Antibody Fv variants against a DUF2188 domain protein

The target is a DUF2188 domain-containing protein from Bacillaceae.

Target sequence (residues cited without a prefix): MERKVYEILYNDEKDHWELKRQGADKPTRTFDNKEDTYQYGRGLCDENRPSELIIHNMDGEVEDKSMYNGTS

Starting Fv (heavy chain H: and light chain L:, each numbered sequentially): VH: QVQLQESGPGLVKPSQTLSLTCSFSGFSLSTSDVGVGWIRQPSGKGLEWLAHIEGDDITRYNPSLKSRLTISKDTSKNQVSLKITSVTAADTAVYFCARTDVPEEGFDSWGQGTLVTVSS VL: DIQMTQSTSSLSASVGDRVTITCRASQSISNYLNWYQQKPGKAVKLLIYWADNLESGVPSRFSGSGSGTDYTLTISSLQQEDFATYFCQQDYTLLDTFGQGTKLEIK

Modelled complex:
């Protein structure tokens, strides 16, 4: 089963945070703050293993990665 | 024109597995952000969200019911199915399926609902 | 889990009245709040999404407002076809939850 990869990104133009499937055109969800984006993304990844969550800072740099191994 | 229609057994005995099918037209579950969810309503009561599946097989379940629920899709048939194991009288309700087309924009199209009664 | 409370379960009004239905979340849901209309024998209808966005095809007499934990649905001039049950729903978390509903009845 191919690993699902999600990214948490800040959108400067829209001034919000996005949870986005890697390679997708549109975000899965948008949020006003990073913490809520992370909690949603963590929960979604945990329920849909194998998955990975890549967290970016406001400058677009990778800040952290979390691997969710196994199968859900 | 988007349409969804639920079908189910009508009557189910306690402890059995309830199987429901949502047949839809006017959209496909081939895209990652389109999804179908299941919501139920016991007689004279409010709505309870059960589960949701997207075109990329991302699933979400109501955590209080998760051990009893299985949602699945058949993209080629334009169908989504829900199974509920070990049913009791508390599972008697009208069951709806509904579409989410754009994230965060709610359930924008609903079926008419199908009544399922759990009775011995 | 986020509890959604509609403090009024039933509301009586006359055609032409301005009607306000309220919904409170047990924590902030950042405008992830939708409103639905349910009539017997008909499919449930989405009215408002993201707290204040009118769904396509919904009459402009319907509007939504609120923020944080407190949200309202307003019908500016009630029509005969608006007598129904109205539900709020949050989709902020992975578990969607609905209010218990407010039934709008003819006075």
């Amino acid at each position: 089963m191919e690993r699902k990869v999600y990214e948490i990104l800040y959108n400067d133009e829209k001034d919000h945070w996005e949870l986005k499937r890697q390679g997708a055109d549109k975000p899965t969800r948008t949020f006003d703050n990073k913490e809520d984006t992370y909690q949603y993304g963590r929960g979604l990844c945990d329920e849909n293993r194998p998955s990975e969550l890549i967290i970016h800072n406001m400058d677009g740099e990778v800040e952290d990665k979390s691997m969710y191994n196994g199968t859900s | 024109q988007v349409q969804l229609q639920e079908s189910g057994p009508g009557l189910v005995k306690p402890s059995q597995t309830l199987s429901l099918t949502c047949s839809f037209s006017g959209f496909s579950l081939s895209t990652s952000d389109v999804g179908v969810g299941w919501i139920r309503q016991p007689s004279g009561k409010g709505l309870e969200w059960l589960a949701h599946i997207e075109g990329d097989d991302i699933t979400r379940y109501n955590p209080s019911l998760k051990s009893r629920l299985t949602i699945s899709k058949d993209t080629s048939k334009n169908q989504v199915s829900l199974k509920i194991t070990s049913v009791t009288a508390a599972d008697t309700a009208v069951y709806f399926c509904a579409r989410t087309d754009v994230p965060e924009e709610g359930f924008d199209s609903w079926g008419q609902g199908t009544l399922v009664t759990v009775s011995s | 889990d986020i509890q959604m409370t509609q403090s009024t379960s039933s509301l009586s009004a006359s055609v032409g009245d301005r009607v306000t239905i309220t919904c409170r979340a047990s924590q902030s849901i950042s405008n992830y709040l939708n409103w639905y209309q349910q009539k017997p024998g008909k499919a449930v209808k989405l009215l408002i999404y993201w707290a204040d966005n009118l769904e396509s095809g919904v009459p402009s007499r319907f509007s939504g407002s609120g923020s944080g934990t407190d949200y309202t649905l307003t019908i500016s001039s009630l029509q005969q076809e608006d007598f129904a049950t109205y539900f709020c729903q949050q989709d902020y978390t992975l578990l969607d939850t609905f209010g218990q509903g407010t039934k709008l009845e003819i006075k």

Nothing here is measured: every structure and every effect on binding is a computed prediction.

The first design adds H:I58E/L:S30R to the starting Fv and is computed to be strongly unfavorable. In CDR-H2, H:Ile58 originally nestles among the target's Lys4, Tyr6, Leu44 and Asn48, while L:Ser30 in CDR-L1 only grazes Asp32. The variant cannot be placed reliably, so its contacts are unknown. Burying a carboxylate beside Tyr6 and Leu44 is a plausible cost, though the arginine may share the blame. The starting Fv remains the template, the best design so far, on which the next is built.

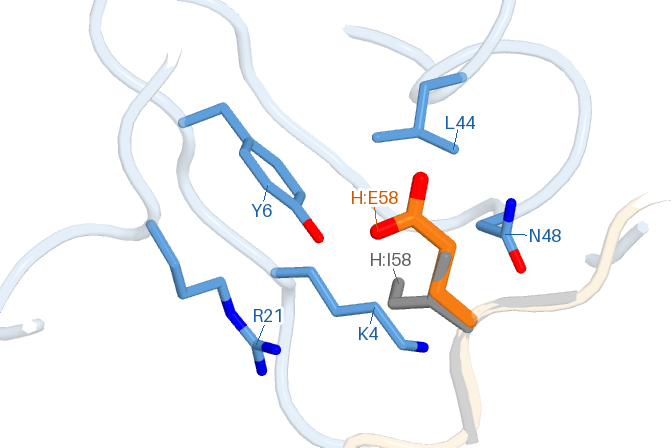
H:I58E laid onto the earlier pose, with the old side chain gray, the new one orange, and target residues Lys4, Tyr6, Arg21, Leu44 and Asn48 blue. Dashes in these pictures mark polar contacts in a single prediction; a bond that most other predictions lack is treated as absent in the text.

H:E105P/L:Y92F is expected to enhance affinity greatly. In CDR-H3, H:Glu105 has no lasting partner, and the proline brushes Arg29. In CDR-L3, L:Phe92 still lies against Phe31 and Asp36, giving up the tyrosine's hydrogen bond to Asp36. H:Glu104 loses its salt bridge to Arg29, but new packing joins H:Asp33 to Lys26, H:Val102 to Thr28 and L:Tyr32 to Phe31. Proline may stiffen the loop in a better-fitting shape, although neither mutation is tested alone. This becomes the template.

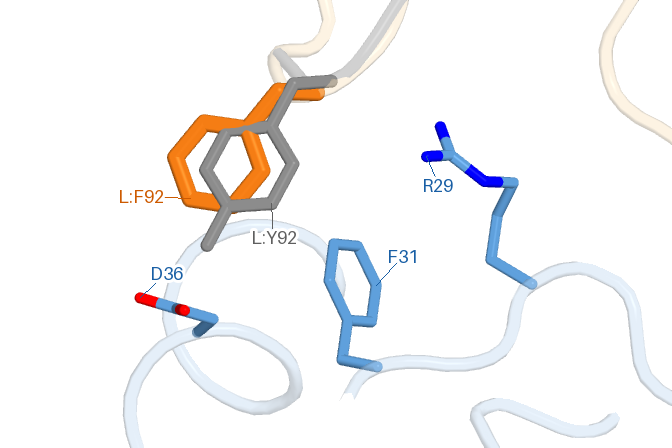
L:Y92F with the target's Arg29, Phe31 and Asp36.

Next, L:N31K/L:D91G is computed to be favorable. Neither asparagine nor lysine at L:31 in CDR-L1 holds on to the target, and L:91 in CDR-L3 bonds to Arg29 through its backbone, which glycine does too. Farther away, the framework residue H:Lys66 gains a salt bridge to Glu47, while H:Asp33 approaches the like-charged Asp25. The local contacts do not explain the gain. Both mutations are carried forward.

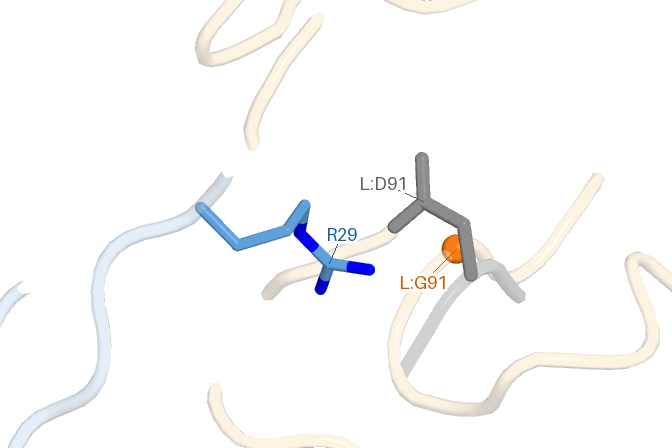
L:D91G beside the target's Arg29.

With L:F92R/L:T93V, the design is expected to reduce affinity. L:Phe92 trades its packing against Phe31 and Asp36 for an arginine salt bridge to Asp36, while its CDR-L3 neighbor L:93 only skims Tyr40 either way. An ion pair must pay for shedding water, and here it probably fails to repay the loss of the aromatic ring. The template is kept.

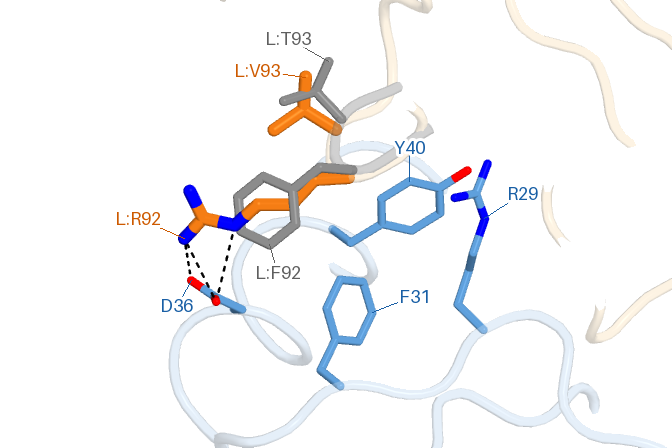
L:F92R/L:T93V near Arg29, Phe31, Asp36 and Tyr40 of the target.

H:E104D/L:T93Y is computed to be neutral. H:Glu104 no longer has a stable contact in this template, and the shorter aspartate finds none. At L:93, even a large tyrosine stays at the fringe of Tyr40. Both side chains seem peripheral, and neither mutation is retained.

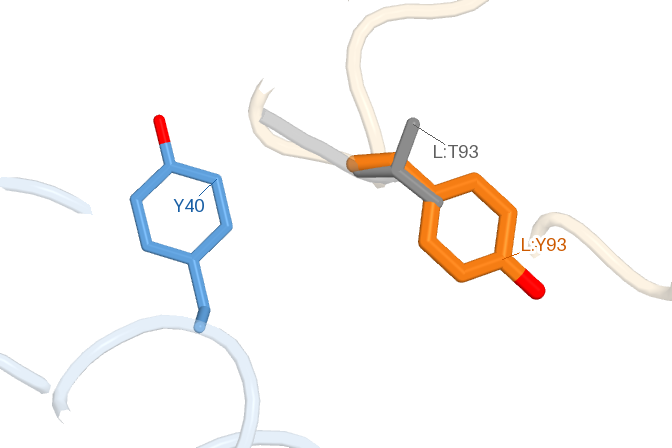
L:T93Y next to the target's Tyr40.

The pair H:I58Y/H:V102D is expected to reduce affinity sharply. H:Tyr58 keeps Lys4 and Tyr6 and reaches Arg21, but leaves Leu44 and Asn48. In CDR-H3, H:Val102 spans Lys26, Pro27 and Thr28, whereas aspartate meets only Thr28. New contacts elsewhere, including a salt bridge from H:Asp33 to Lys26, apparently cannot offset the loss of close aliphatic packing. The cost cannot be divided between the two sites, and the template stands.

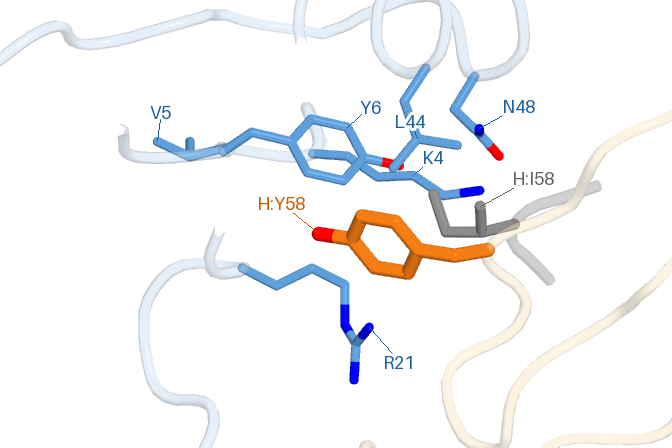
H:I58Y among the target's Lys4, Tyr6, Arg21, Leu44 and Asn48.

H:T59K/H:P103S is expected to leave affinity about the same. In CDR-H2, H:59 bonds to Asn48 through its backbone, so lysine preserves the link. In CDR-H3, H:Pro103 rests on Pro27, and serine rests on Lys26 instead. H:Val102 slips from Thr28, while hydrogen bonds form from the H:Tyr61 backbone to Glu47 and from L:Tyr32 to Thr30. These exchanges may simply cancel. The template is unchanged.

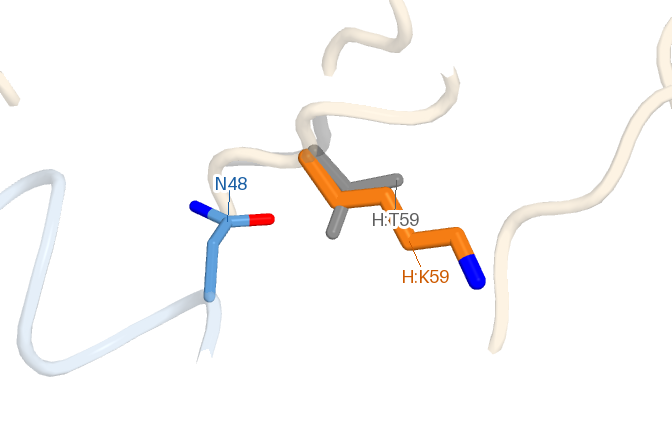
H:T59K with the target's Asn48.

For H:P103Q/L:L94F, the result is computed to be strongly unfavorable. Glutamine gives up the proline's contact with Pro27 and finds no replacement. In CDR-L3, L:Leu94 fits against the target helix at Tyr40, Gly43 and Leu44. Phenylalanine keeps these and adds Glu47, but H:Arg60 loses Leu44 and H:Ser32 loses Arg21. Since serine was tolerated at H:103, a reasonable suspicion is that the larger ring crowds the helix, though glutamine could also be at fault. Both mutations are dropped.

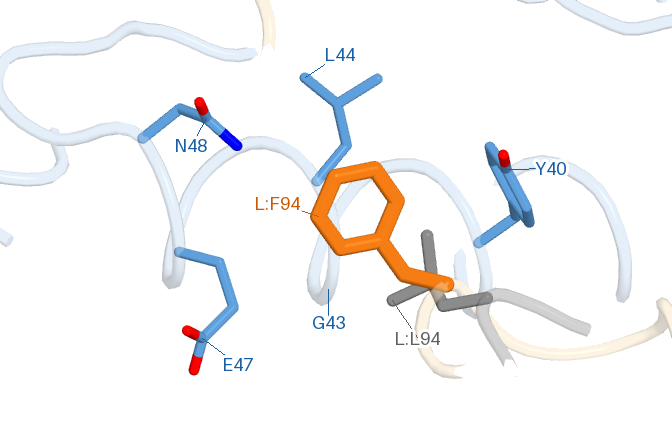
L:L94F with Tyr40, Gly43, Leu44, Glu47 and Asn48 of the target.

The triple mutation H:V102T/H:E104D/L:F92Y is computed to be roughly neutral. Threonine, branched like valine, stays against Thr28 and replaces the other packing with hydrogen bonds, from its own backbone to Lys26 and to the backbone of Pro27. H:Asp104 remains unengaged. L:Tyr92 keeps the ring contacts and regains its bond to Asp36. Either ring thus seems acceptable, which hints, without proof, that H:Pro105 mattered more in the earlier gain. The template stays.

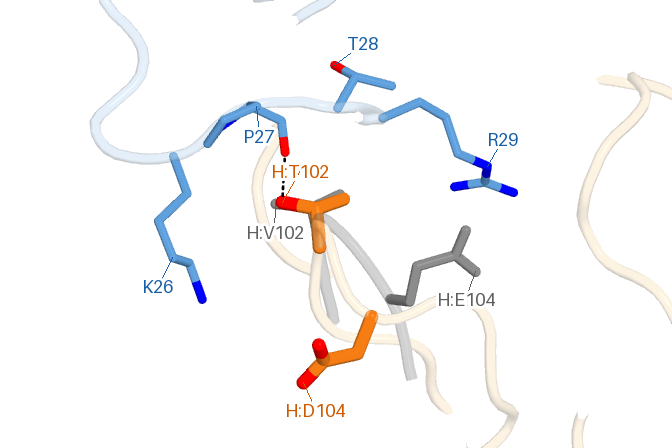
H:V102T/H:E104D along the target's Lys26, Pro27, Thr28 and Arg29.

H:V102E/L:Y32H/L:G91D is expected to make little difference to affinity. In CDR-L1, L:Tyr32 lies against Arg29 and Phe31 and bonds to the backbone of Thr30 and Phe31. Histidine keeps the Phe31 packing and bonds to Arg29 instead. L:Asp91 adds a salt bridge to that arginine, and H:Pro105 closes against it. Meanwhile H:Glu102 retains Thr28 but loses Lys26 and Pro27, so a gain around Arg29 may be masked by a loss in CDR-H3. None of the three is adopted here.

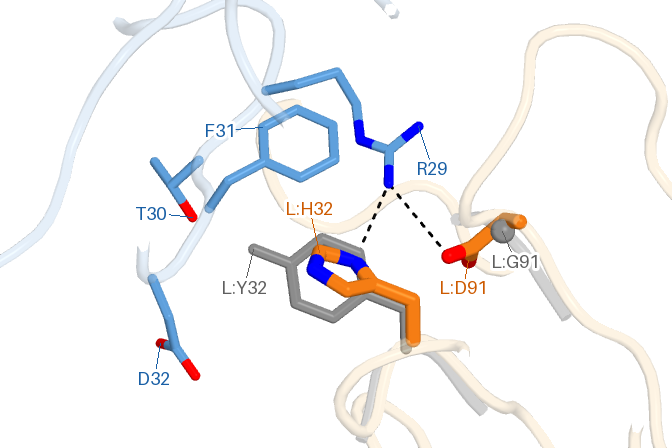
L:Y32H/L:G91D with the target's Arg29, Thr30, Phe31 and Asp32.

In CDR-H2, H:D57P/H:I58L is computed to be unfavorable. H:Asp57 makes only glancing contact with Asn48, as proline does with Lys4 and Asn48. H:Leu58 keeps Tyr6, Leu44 and Asn48 but misses Lys4. The site may prefer the branching of isoleucine, or proline may strain the loop. The template is retained.

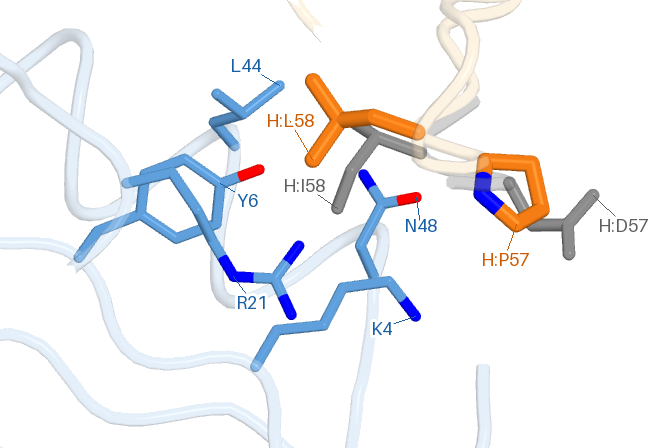
H:D57P/H:I58L near the target's Lys4, Tyr6, Leu44 and Asn48.

H:I58Q/H:V102L is expected to reduce affinity. Glutamine hydrogen-bonds to Tyr6 and lies against it and Leu44, but no longer covers Lys4 or Asn48. H:Leu102, though larger than valine, sits only loosely along Lys26 through Arg29. This suggests that shape matters alongside hydrophobicity, with compact, beta-branched side chains suiting both sites. Neither mutation is kept.

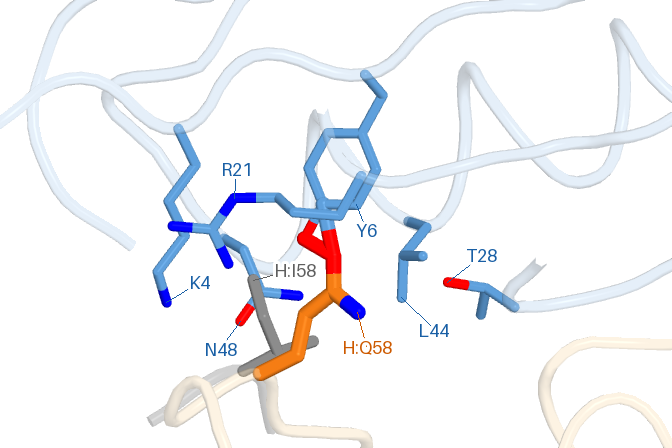
H:I58Q with Lys4, Tyr6, Leu44 and Asn48 of the target.

The combination H:E54Y/L:Y32H/L:G91D is expected to enhance affinity. In CDR-H2, H:Glu54 hardly reaches Tyr6 and Thr28, whereas tyrosine settles onto Thr28. L:His32 again exchanges the tyrosine's bonds to the target backbone for one to Arg29, L:Asp91 adds its salt bridge, and H:Pro105 presses against the same arginine. This light-chain pair was neutral alongside H:V102E, so the difference could come from the new tyrosine, from keeping H:Val102, or from both. This design becomes the template.

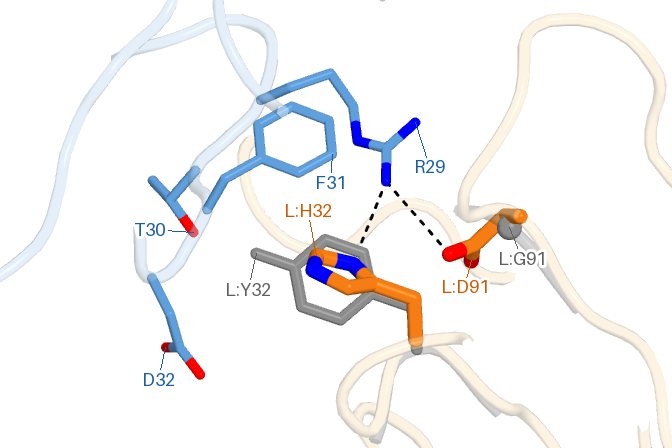
L:Y32H/L:G91D beside Arg29, Thr30, Phe31 and Asp32 of the target.

H:D56M/H:R60F, both in CDR-H2, is computed to be unfavorable. Methionine stays against Arg21 and bonds to it through the backbone, but cannot reproduce the salt bridge of H:Asp56. H:Phe60 adds Tyr40 to the arginine's contact with Leu44. Elsewhere H:Ser32, H:Asp33 and H:Tyr54 come away from Arg21, Lys26 and Thr28, respectively. The ion pair may help seat this side of the heavy chain, although the phenylalanine could also shift it. The template holds.

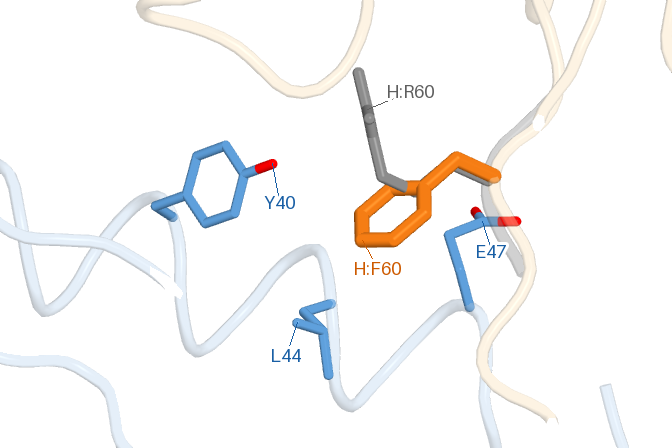
H:R60F with the target's Tyr40, Leu44 and Glu47.

H:S32I/H:Y61L/L:W50H is computed to be neutral. In CDR-H1, isoleucine extends the serine's Arg21 contact to Ala24. H:61 in CDR-H2 remains at the edge of Glu47, and L:50 in CDR-L2 loses a faint contact with Thr30. H:Thr59 also loses its side-chain bond to Asn48. These small changes appear to balance, and they are not carried forward.

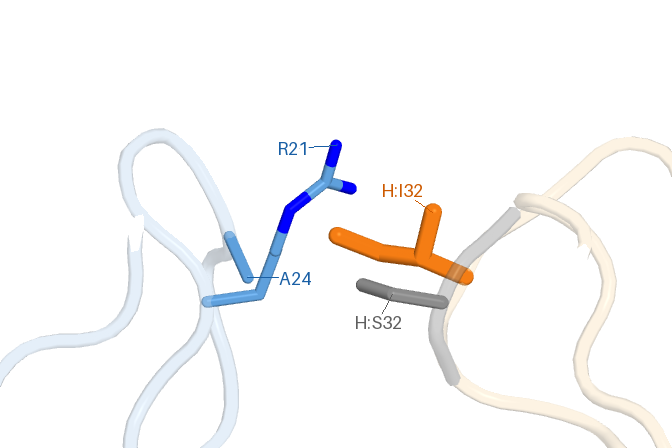
H:S32I near the target's Arg21 and Ala24.

With H:T59N/H:Y61S, affinity is expected to stay much the same. Asparagine keeps the backbone bond to Asn48 but lacks the threonine's side-chain bond, and serine, like tyrosine, scarcely meets Glu47. H:Arg60 loses its contact with Leu44 without an evident penalty. The backbone again seems the useful part of H:59. The template is unchanged.

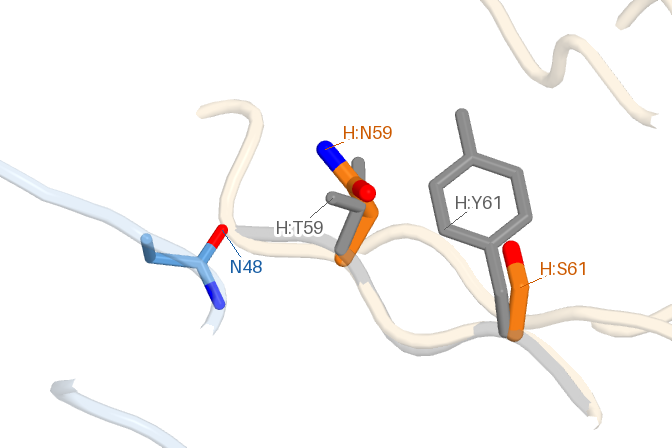
H:T59N/H:Y61S beside the target's Asn48.

H:S32Q/L:D91W is computed to have little net effect. Glutamine keeps Arg21, reaches Ala24 and bonds to Thr28 and the Lys26 backbone. Tryptophan lies against Arg29 in place of the aspartate's salt bridge and backbone bond. L:His32 switches its hydrogen bond from Arg29 to the Thr30 backbone, and the like-charged H:Arg60 comes near Arg29. Gains in CDR-H1 may offset these losses, and the template is kept.

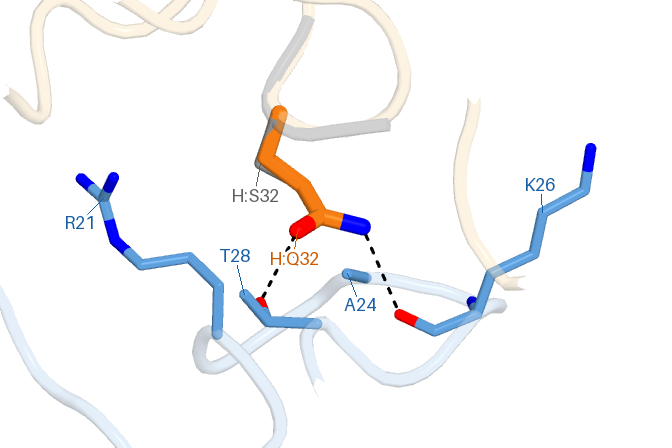
H:S32Q with the target's Arg21, Ala24, Lys26 and Thr28.

The best design overall carries H:E54Y/H:E105P/L:N31K/L:Y32H/L:Y92F, with L:91 back at its original aspartate. Together these mutations are expected to enhance affinity greatly over the start, and the interface is predicted with confidence.

Its sequence is: VH: QVQLQESGPGLVKPSQTLSLTCSFSGFSLSTSDVGVGWIRQPSGKGLEWLAHIYGDDITRYNPSLKSRLTISKDTSKNQVSLKITSVTAADTAVYFCARTDVPEPGFDSWGQGTLVTVSS VL: DIQMTQSTSSLSASVGDRVTITCRASQSISKHLNWYQQKPGKAVKLLIYWADNLESGVPSRFSGSGSGTDYTLTISSLQQEDFATYFCQQDFTLLDTFGQGTKLEIK

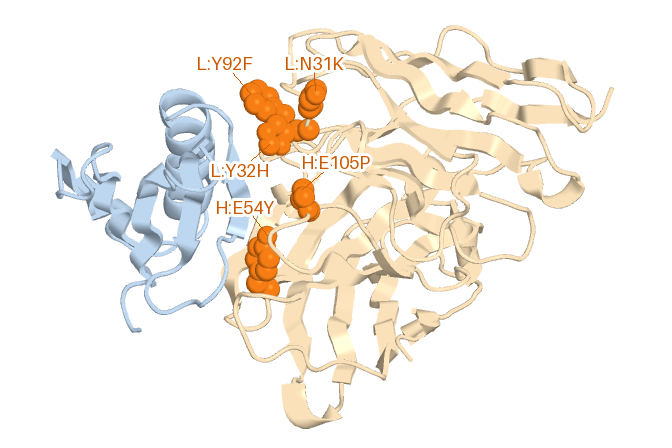
The final complex, with the target pale blue, the binder pale orange and side chains that differ from the start as orange spheres.

Because mutations always come in groups, the preferences at single positions are inferences. The predictions favor closely fitting aliphatic side chains: H:Ile58 among Lys4, Tyr6, Leu44 and Asn48, L:Leu94 on the helix, and H:Val102 along Lys26 to Thr28, where threonine is also tolerated. They favor aromatic rings at L:92 against Phe31 and at H:54 against Thr28. For the target's arginines, they favor H:Asp56 paired with Arg21, and L:His32, L:Asp91 and H:Pro105 around Arg29, although L:91 accepts other residues in some combinations.

Positions H:32, H:59, H:61, H:104 and L:93 appear permissive. The predictions argue against replacing H:Ile58, against aspartate or leucine at H:102, arginine at L:92 or phenylalanine at L:94, and against removing the charge at H:56. On this surface, an added contact is seldom predicted to help when it comes at the expense of existing packing.